# Side-chain replacements in a nanobody against a bacterial STAS domain protein

The target is a bacterial STAS domain-containing protein, or possibly one domain of it.

Target sequence: MTEMFSVDVQEKDGGVVILRTHGYLNNLLGKEIISICEEKIEAGKTHFLIDFKDTQLVNSLGISILLEVIQKLQMVGGALGSFNLSPMVNKTFIIMGLDQYSNVFTDETEAVKAYLN

The binder was a 121-residue nanobody, numbered here sequentially rather than by an antibody scheme.

Starting sequence: QVQLQESGGGLVQAGGSLRLSCAASGRTFSIEIMGWFRQAPGTEREFVAAIFWSDGSAYYADSVKGRFTISIDKAKNTVYLQMNSLKPEDTAVYYCAAVSNSKDDDGPAYWGQGTQVTVSS

Predicted starting complex, target first:
């Protein structure tokens, strides 16, 4: 595999969509994420989670696209959450304000439980 | 567009100290974050410490808190990792990384070549 990044999409029972990202979250991976989210929103999905286990590096351009995703989800009454954040990713979330507009969970079990109800 | 050069690795006794340096050159004006990762044979590369270029805020993996200190010298585009109270489990190749927010840097993040740190018991 020669890709700089990838996203594995998993739909859970109850309609929660998990995006498992791999690689560097910059503007390119960010664009892939928002494209996937827009497609799933059109299909009626409203609650999305990002798994950062395999994304240890982010930049402000990629994170700013996640703010755009949050805005789109708010328009449909949905939410974006995240889990498995490294300390560096978590700090970037705080600097960019994502922690004020989205949920940050410790692990997948907590995250999925929060959005199933 | 950004080149990273590590130095300061070596062999040290448990309980000892080393100071790693990473100098950035090239198009450094858009660097947001610099940091250190490490990789021991047969393991995944793991986060050690990071520092934000703008305000100097520093973040550490739990395994190194209280023992390692990251700092920057903006005038030299250099990040340092002061490693104290070293343990054999700190043995690894240490990689410097830089994160940029330039649209012209659509590729991967920047990595150095790595510097070996070996802590003998």
């Amino acid at each position: 595999m020669t890709e700089m990044f990838s996203v594995d999409v998993q739909e859970k029972d109850g309609g929660v969509v998990i995006l498992r990202t791999h690689g560097y979250l910059n503007n390119l991976l960010g664009k892939e994420i928002i494209s996937i989210c827009e497609e799933k929103i059109e299909a009626g999905k409203t609650h999305f989670l990002i798994d950062f286990k395999d994304t240890q590096l982010v930049n402000s351009l990629g994170i700013s696209i996640l703010l755009e995703v949050i805005q789109k989800l708010q328009m449909v009454g949905g939410a974006l959450g995240s889990f498995n954040l490294s300390p560096m990713v978590n700090k970037t979330f705080i600097i960019m304000g994502l922690d004020q507009y989205s949920n940050v969970f410790t692990d997948e079990t907590e995250a999925v439980k929060a959005y199933l109800n | 567009q950004v080149q990273l050069q590590e130095s300061g690795g070596g062999l040290v006794q448990a309980g000892g100290s080393l100071r790693l340096s990473c100098a950035a050159s090239g198009r450094t004006f858009s660097i947001e974050i610099m940091g250190w990762f490490r990789q021991a044979p047969g393991t995944e590369r793991e986060f050690v410490a990071a520092i934000f270029w703008s305000d100097g805020s520093a973040y550490y993996a739990d395994s190194v808190k209280g023992r390692f200190t990251i700092s920057i010298d903006k005038a030299k585009n250099t990040v340092y990792l002061q490693m104290n109270s070293l343990k054999p489990e700190d043995t690894a190749v240490y990689y410097c990384a830089a994160v940029s927010n330039s649209k012209d840097d659509d590729g991967p993040a920047y990595w150095g070549q790595g510097t070996q740190v070996t802590v003998s018991s």

The site on the target included loop residues Tyr24, Asn26 and Gln56 through Asn59, and helical residues such as Asn27, Leu28, Ser60, Leu61, Met88, Lys91 and Ile95. Initially, the nanobody's CDR3 lay along Tyr24, Asn26, Asn27 and Asn59, CDR1 met Ser60 and Met88, CDR2 faced the helix carrying Lys91, and the framework touched Leu57.

None of these nanobodies was made or assayed; all structures and binding effects are computed. Each mutant was built from, and compared with, the best design so far, called the incumbent.

## F52Q and D105S

With F52Q and D105S, predicted binding was essentially unchanged. In CDR2, Phe52 had packed against the target's Lys91 and Ile95, whereas Gln52 hydrogen-bonded to Lys91. In CDR3, Asp105 had lacked a steady contact, and Ser105 only grazed the target's Ser60. The nanobody also adopted a different pose, so glutamine was not necessarily a like-for-like substitute. The starting design stayed.

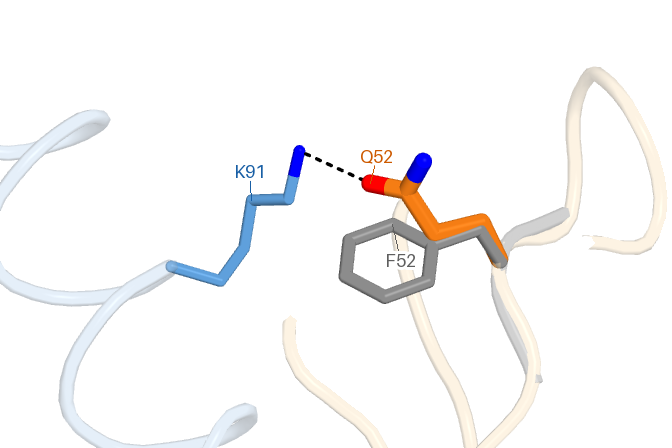
F52Q near the target's Lys91, with the old binder laid onto the new pose; close-ups show the old side chain gray, the new one orange and target residues blue. The close-ups each come from a single predicted structure, whose polar contacts are dashed; the text follows the consensus of the predictions, so the two can differ.

## P108K

Predicted affinity increased with P108K. Pro108 in CDR3 had brushed the target's Tyr24, and Lys108 merely brushed Tyr24 and Asn26. The gains lay elsewhere: the binder's Gly107 made new backbone hydrogen bonds to Tyr24 and Asn59, and its Ser57 hydrogen-bonded to Lys91. This suggested an indirect effect on how the loop settled. The mutant became the incumbent.

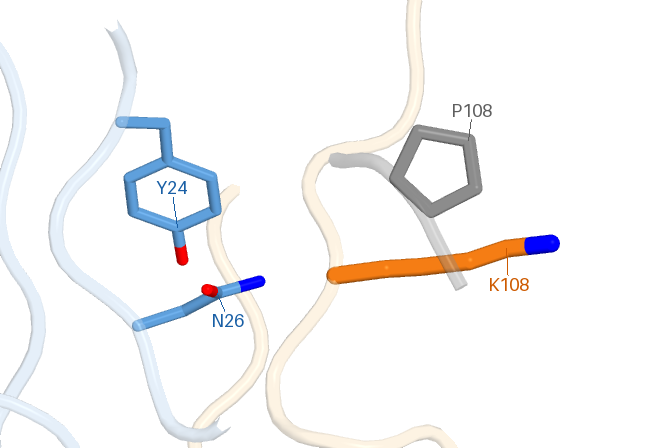
P108K beside the target's Tyr24 and Asn26, with the old binder laid onto the new pose.

## I33M and D106P

Together, I33M and D106P were predicted to destabilize the complex severely, and no reliable pose emerged. Ile33 in CDR1 had lightly touched the target's Val58 and Met88. Asp106 in CDR3 had hydrogen-bonded to Asn27, bonded to Asn26 through its backbone and packed against Leu28. Proline lacks both a polar side chain and a backbone NH, making it a plausible culprit, though neither replacement was tried alone.

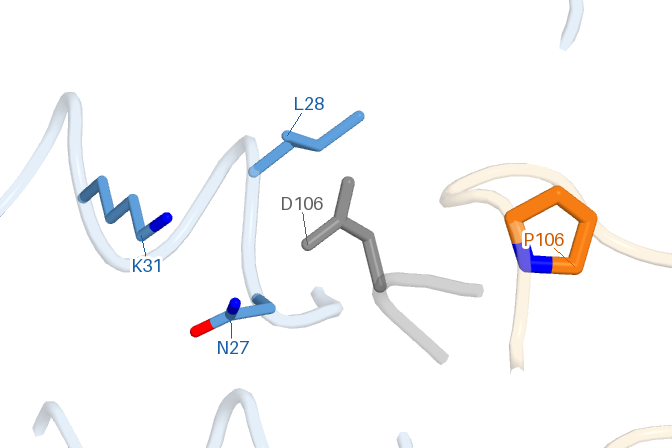
D106P laid onto the earlier design's pose, near the target's Asn27, Leu28 and Lys31.

## K103R

The K103R mutant was predicted to bind more weakly and was dropped. Lysine and arginine at this CDR3 position both packed against the target's Leu61. Charge and contact were conserved, so the contacts did not explain the loss.

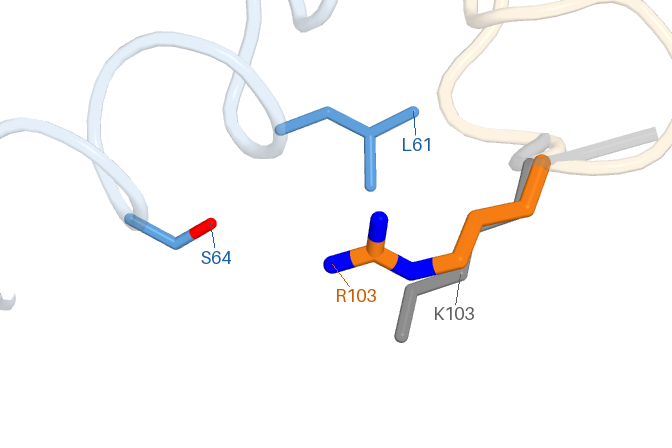
K103R with the target's Leu61 and Ser64.

## F52I

F52I greatly reduced predicted binding. The incumbent's Phe52 lay against the target's Met88, Lys91 and Ile95, but the isoleucine mutant could not be placed with confidence. Hydrophobicity alone was apparently insufficient: a shorter, branched side chain probably could not cover the helix as the flat ring did.

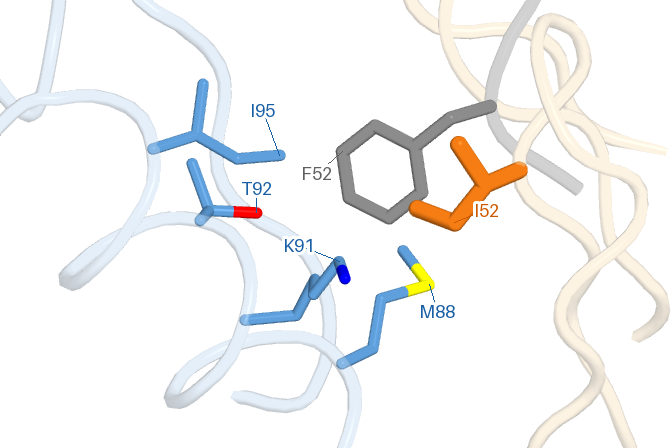
F52I facing the target's Met88, Lys91, Thr92 and Ile95.

## D105I and A109L

Predicted binding was stronger with D105I and A109L, both in CDR3. Ala109 had packed only against the target's Tyr24, while Leu109 reached Leu57 too, plausibly burying more nonpolar surface. Ile105 just brushed Leu28, where aspartate had had no steady partner.

Elsewhere, the binder's Phe47 gained packing with Met88 and its Lys103 with Asn27. Its Glu32 lost packing with Asn59, Asp106 lost packing with Leu28, and Gly107 lost its backbone bond to Tyr24. The credit could not be divided, and both replacements entered the incumbent.

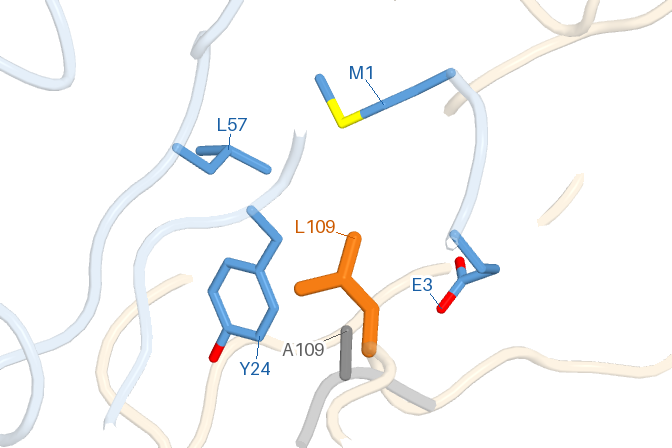
A109L among the target's Met1, Glu3, Tyr24 and Leu57.

## L109S

Predicted affinity decreased sharply with L109S, which gave no dependable model of the complex. Serine is small and polar, and presumably could not reproduce leucine's packing against the target's Tyr24 and Leu57. Since alanine had been workable earlier, polarity may have mattered as well as size.

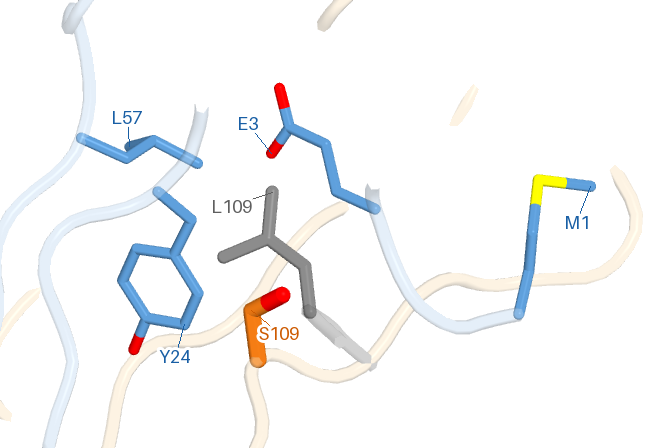
L109S with the target's Met1, Glu3, Tyr24 and Leu57.

## L109F

L109F made predicted binding far weaker, and the pose was again uncertain. Phenylalanine kept the position nonpolar, but its rigid ring may have been too bulky for the space leucine occupied by the target's Tyr24 and Leu57. Taken together, the variants pointed to a medium-sized aliphatic side chain.

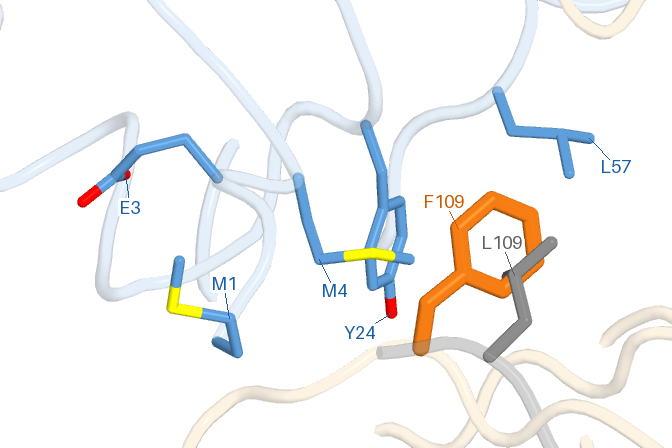
L109F near the target's Met1, Glu3, Met4, Tyr24 and Leu57.

## F52Y

Adding one hydroxyl through F52Y was predicted to destabilize the complex substantially. Tyr52 still packed against the target's Lys91 and Ile95 but lost phenylalanine's contact with Met88, and the binder's Lys103 no longer packed against Asn27. The hydroxyl, which found no hydrogen-bond partner on the target, may have shifted the ring from its seat.

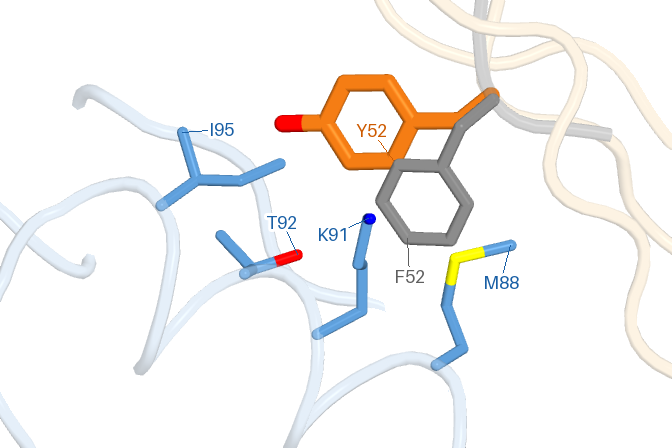
F52Y against the target's Met88, Lys91, Thr92 and Ile95.

## I33F and S57I

The mutant carrying I33F and S57I was predicted to bind much more weakly. Ile33 had only skimmed the target's Leu57, Val58 and Thr92, whereas Phe33 packed against Leu57 and Met88. In CDR2, Ile57 gave up serine's hydrogen bond to Lys91 and hardly touched it.

The binder's Glu32, Ala50 and Asp106 gained contacts, but its Val99 lost the target's Leu57 and its Lys103 lost Asn27. Crowding by the ring, the missing hydrogen bond, or both could have outweighed the new packing.

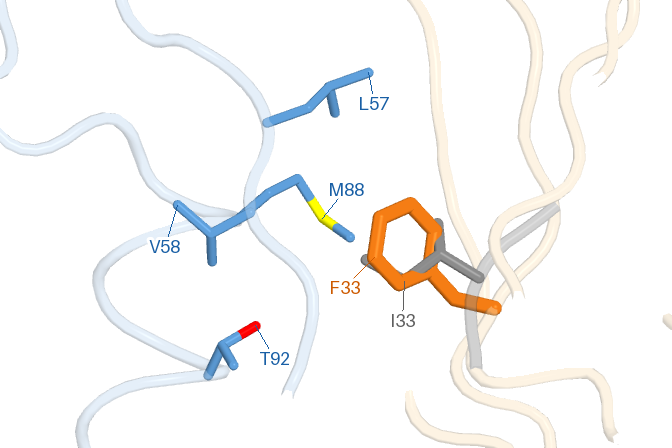
I33F beside the target's Leu57, Val58, Met88 and Thr92.

## G107W

Predicted binding fell steeply with G107W, and no convincing pose was found. Gly107 in CDR3 had sat in light contact with the target's Tyr24, Asn26 and Leu28. Glycine lets a backbone approach closely and turn tightly, and tryptophan probably prevented one or both.

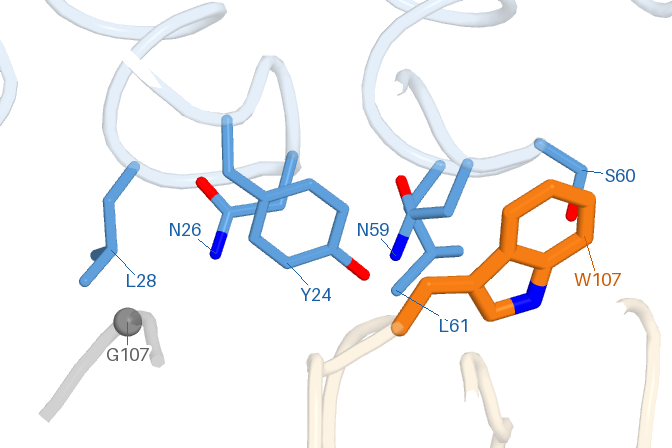
G107W laid onto the earlier design's pose, among the target's Tyr24, Asn26, Leu28, Asn59, Ser60 and Leu61.

## F52H, S54M and N101F

Combining F52H, S54M and N101F greatly reduced predicted affinity and left the binding mode unresolved. Histidine put a smaller, polar ring where Phe52 had covered the target's Met88, Lys91 and Ile95. Ser54 in CDR2 had grazed Ile95, and Asn101 in CDR3 had grazed Asn59, Ser60 and Leu61. Losing Phe52 might have sufficed, but either enlarged side chain could have contributed.

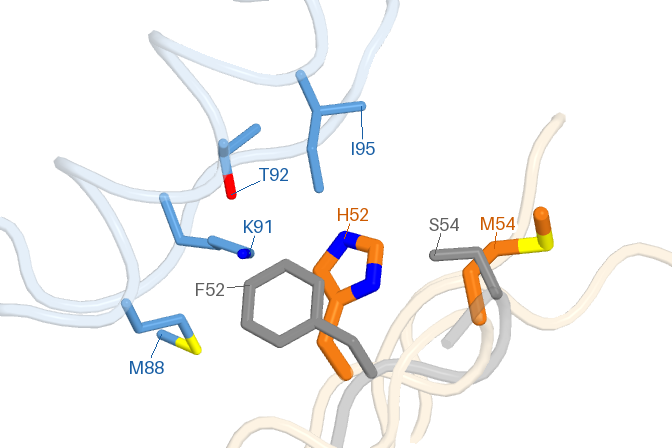
F52H and S54M near the target's Met88, Lys91, Thr92 and Ile95.

## S54W and S100L

With S54W and S100L, predicted binding was much weaker, and the nanobody had no trustworthy placement. Ser54 had made only glancing contact with the target's Ile95, while Ser100 in CDR3 had hydrogen-bonded to Asn59 through its backbone. Leucine could in principle keep that bond, so altered loop shape or the bulk of Trp54 were only possible explanations.

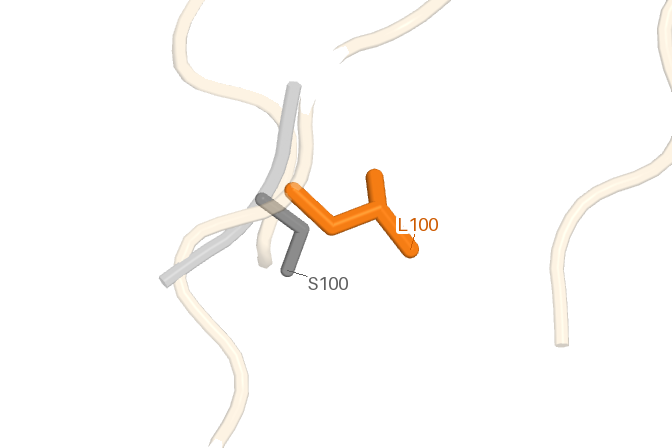
S100L, with no target residue close enough to be drawn.

## A50Y

A50Y was predicted to destabilize the complex markedly. Ala50 in CDR2 had scarcely reached the target's Met88, and Tyr50 packed against it, as did the binder's Ile33. However, the binder's Phe47 lost Met88, its Val99 lost Leu57 and its Lys103 lost Asn27. The ring seemed to win one contact by disturbing the wider fit.

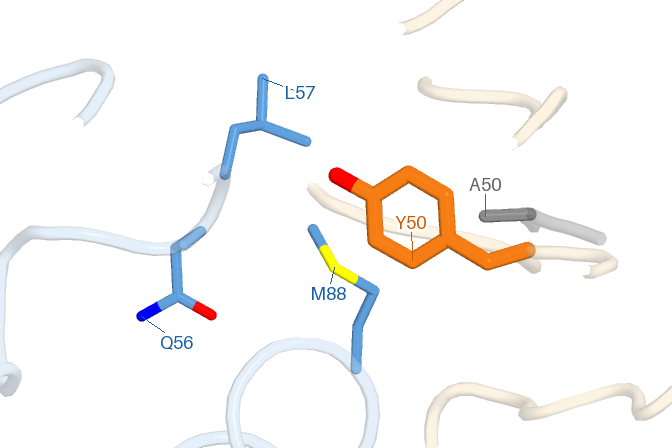
A50Y with the target's Gln56, Leu57 and Met88.

## S102D, D106N and K108P

Predicted binding was improved by S102D, D106N and K108P, all in CDR3. Asp106 had by then kept only a faint contact with the target's Leu28. Asn106 hydrogen-bonded to Asn27, bonded to Asn26 through its backbone and packed against Asn27 and Leu28. Its neutral amide, both donor and acceptor, plausibly suited that surface.

Position 102 still just brushed Leu61, and position 108 Glu3, Tyr24 and Asn26. The binder's Gly107 regained backbone bonds to Tyr24 and Asn59 despite proline's return, so those bonds did not require Lys108. Its Glu32 regained packing with Asn59, while its Lys103 lost Asn27. All three replacements were carried forward, their separate contributions unknown.

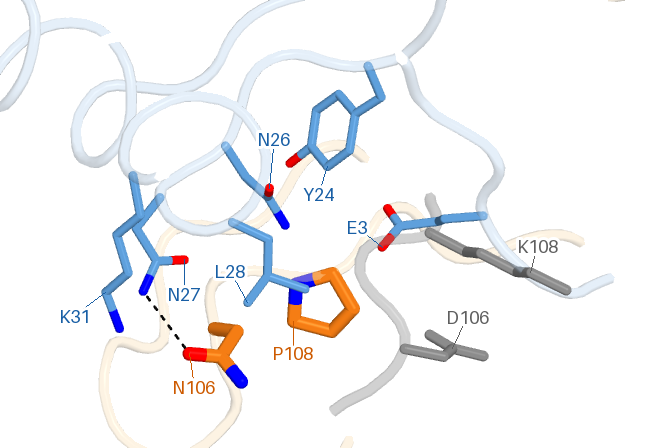
D106N and K108P near the target's Glu3, Tyr24, Asn26, Asn27, Leu28 and Lys31, with the old binder laid onto the new pose.

## D55V and G107F

Predicted affinity decreased drastically with D55V and G107F, and no pose could be assigned with confidence. Valine could not maintain the salt bridge between Asp55 in CDR2 and the target's Lys91. Phenylalanine added bulk where the Gly107 backbone had bonded to Tyr24, Asn26 and Asn59. Either could have been responsible, although the result echoed G107W.

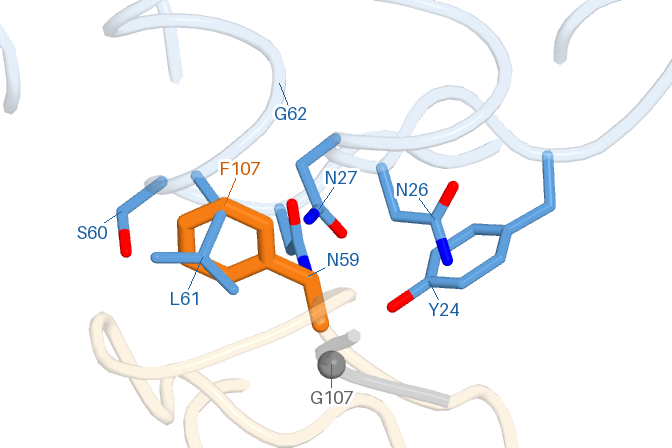
G107F laid onto the earlier design's pose, among the target's Tyr24, Asn26, Asn27, Asn59, Ser60, Leu61 and Gly62.

## What the predictions favored

The best design carried S102D, D105I, D106N and A109L, with position 108 back to proline. It was predicted to bind far more tightly than the start, through a confidently modelled interface.

Final sequence: QVQLQESGGGLVQAGGSLRLSCAASGRTFSIEIMGWFRQAPGTEREFVAAIFWSDGSAYYADSVKGRFTISIDKAKNTVYLQMNSLKPEDTAVYYCAAVSNDKDINGPLYWGQGTQVTVSS

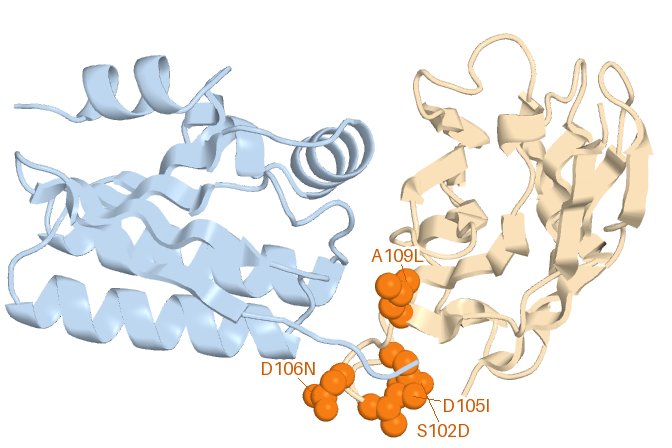
The whole final complex, with the target pale blue, the binder pale orange and side chains differing from the start as orange spheres.

Along the target's helix, the predictions favored Phe52 over Met88, Lys91 and Ile95, supported by the binder's Phe47 and Tyr59. Lys91 also had polar partners in the binder's Asp55 and Ser57. On the target's Tyr24 and Leu57, they favored aliphatic packing from Val99 and Leu109, with framework Phe37 also covering Leu57.

The target's Tyr24, Asn26, Asn27 and Asn59 were best met by a close-lying CDR3, with backbone hydrogen bonds from Ser100, Asn106 and Gly107 and a small polar side chain at 106. The binder's Glu32 hydrogen-bonded to Ser60, and its Lys103 rested on Leu61.

The predictions argued against large rings at binder positions 50, 107 and 109, serine at 109, isoleucine or tyrosine at 52, and arginine at 103. Less certainly, because they came from combined replacements, they discouraged proline at 106, added bulk at 33 or 54, and nonpolar side chains in place of Lys91's polar partners.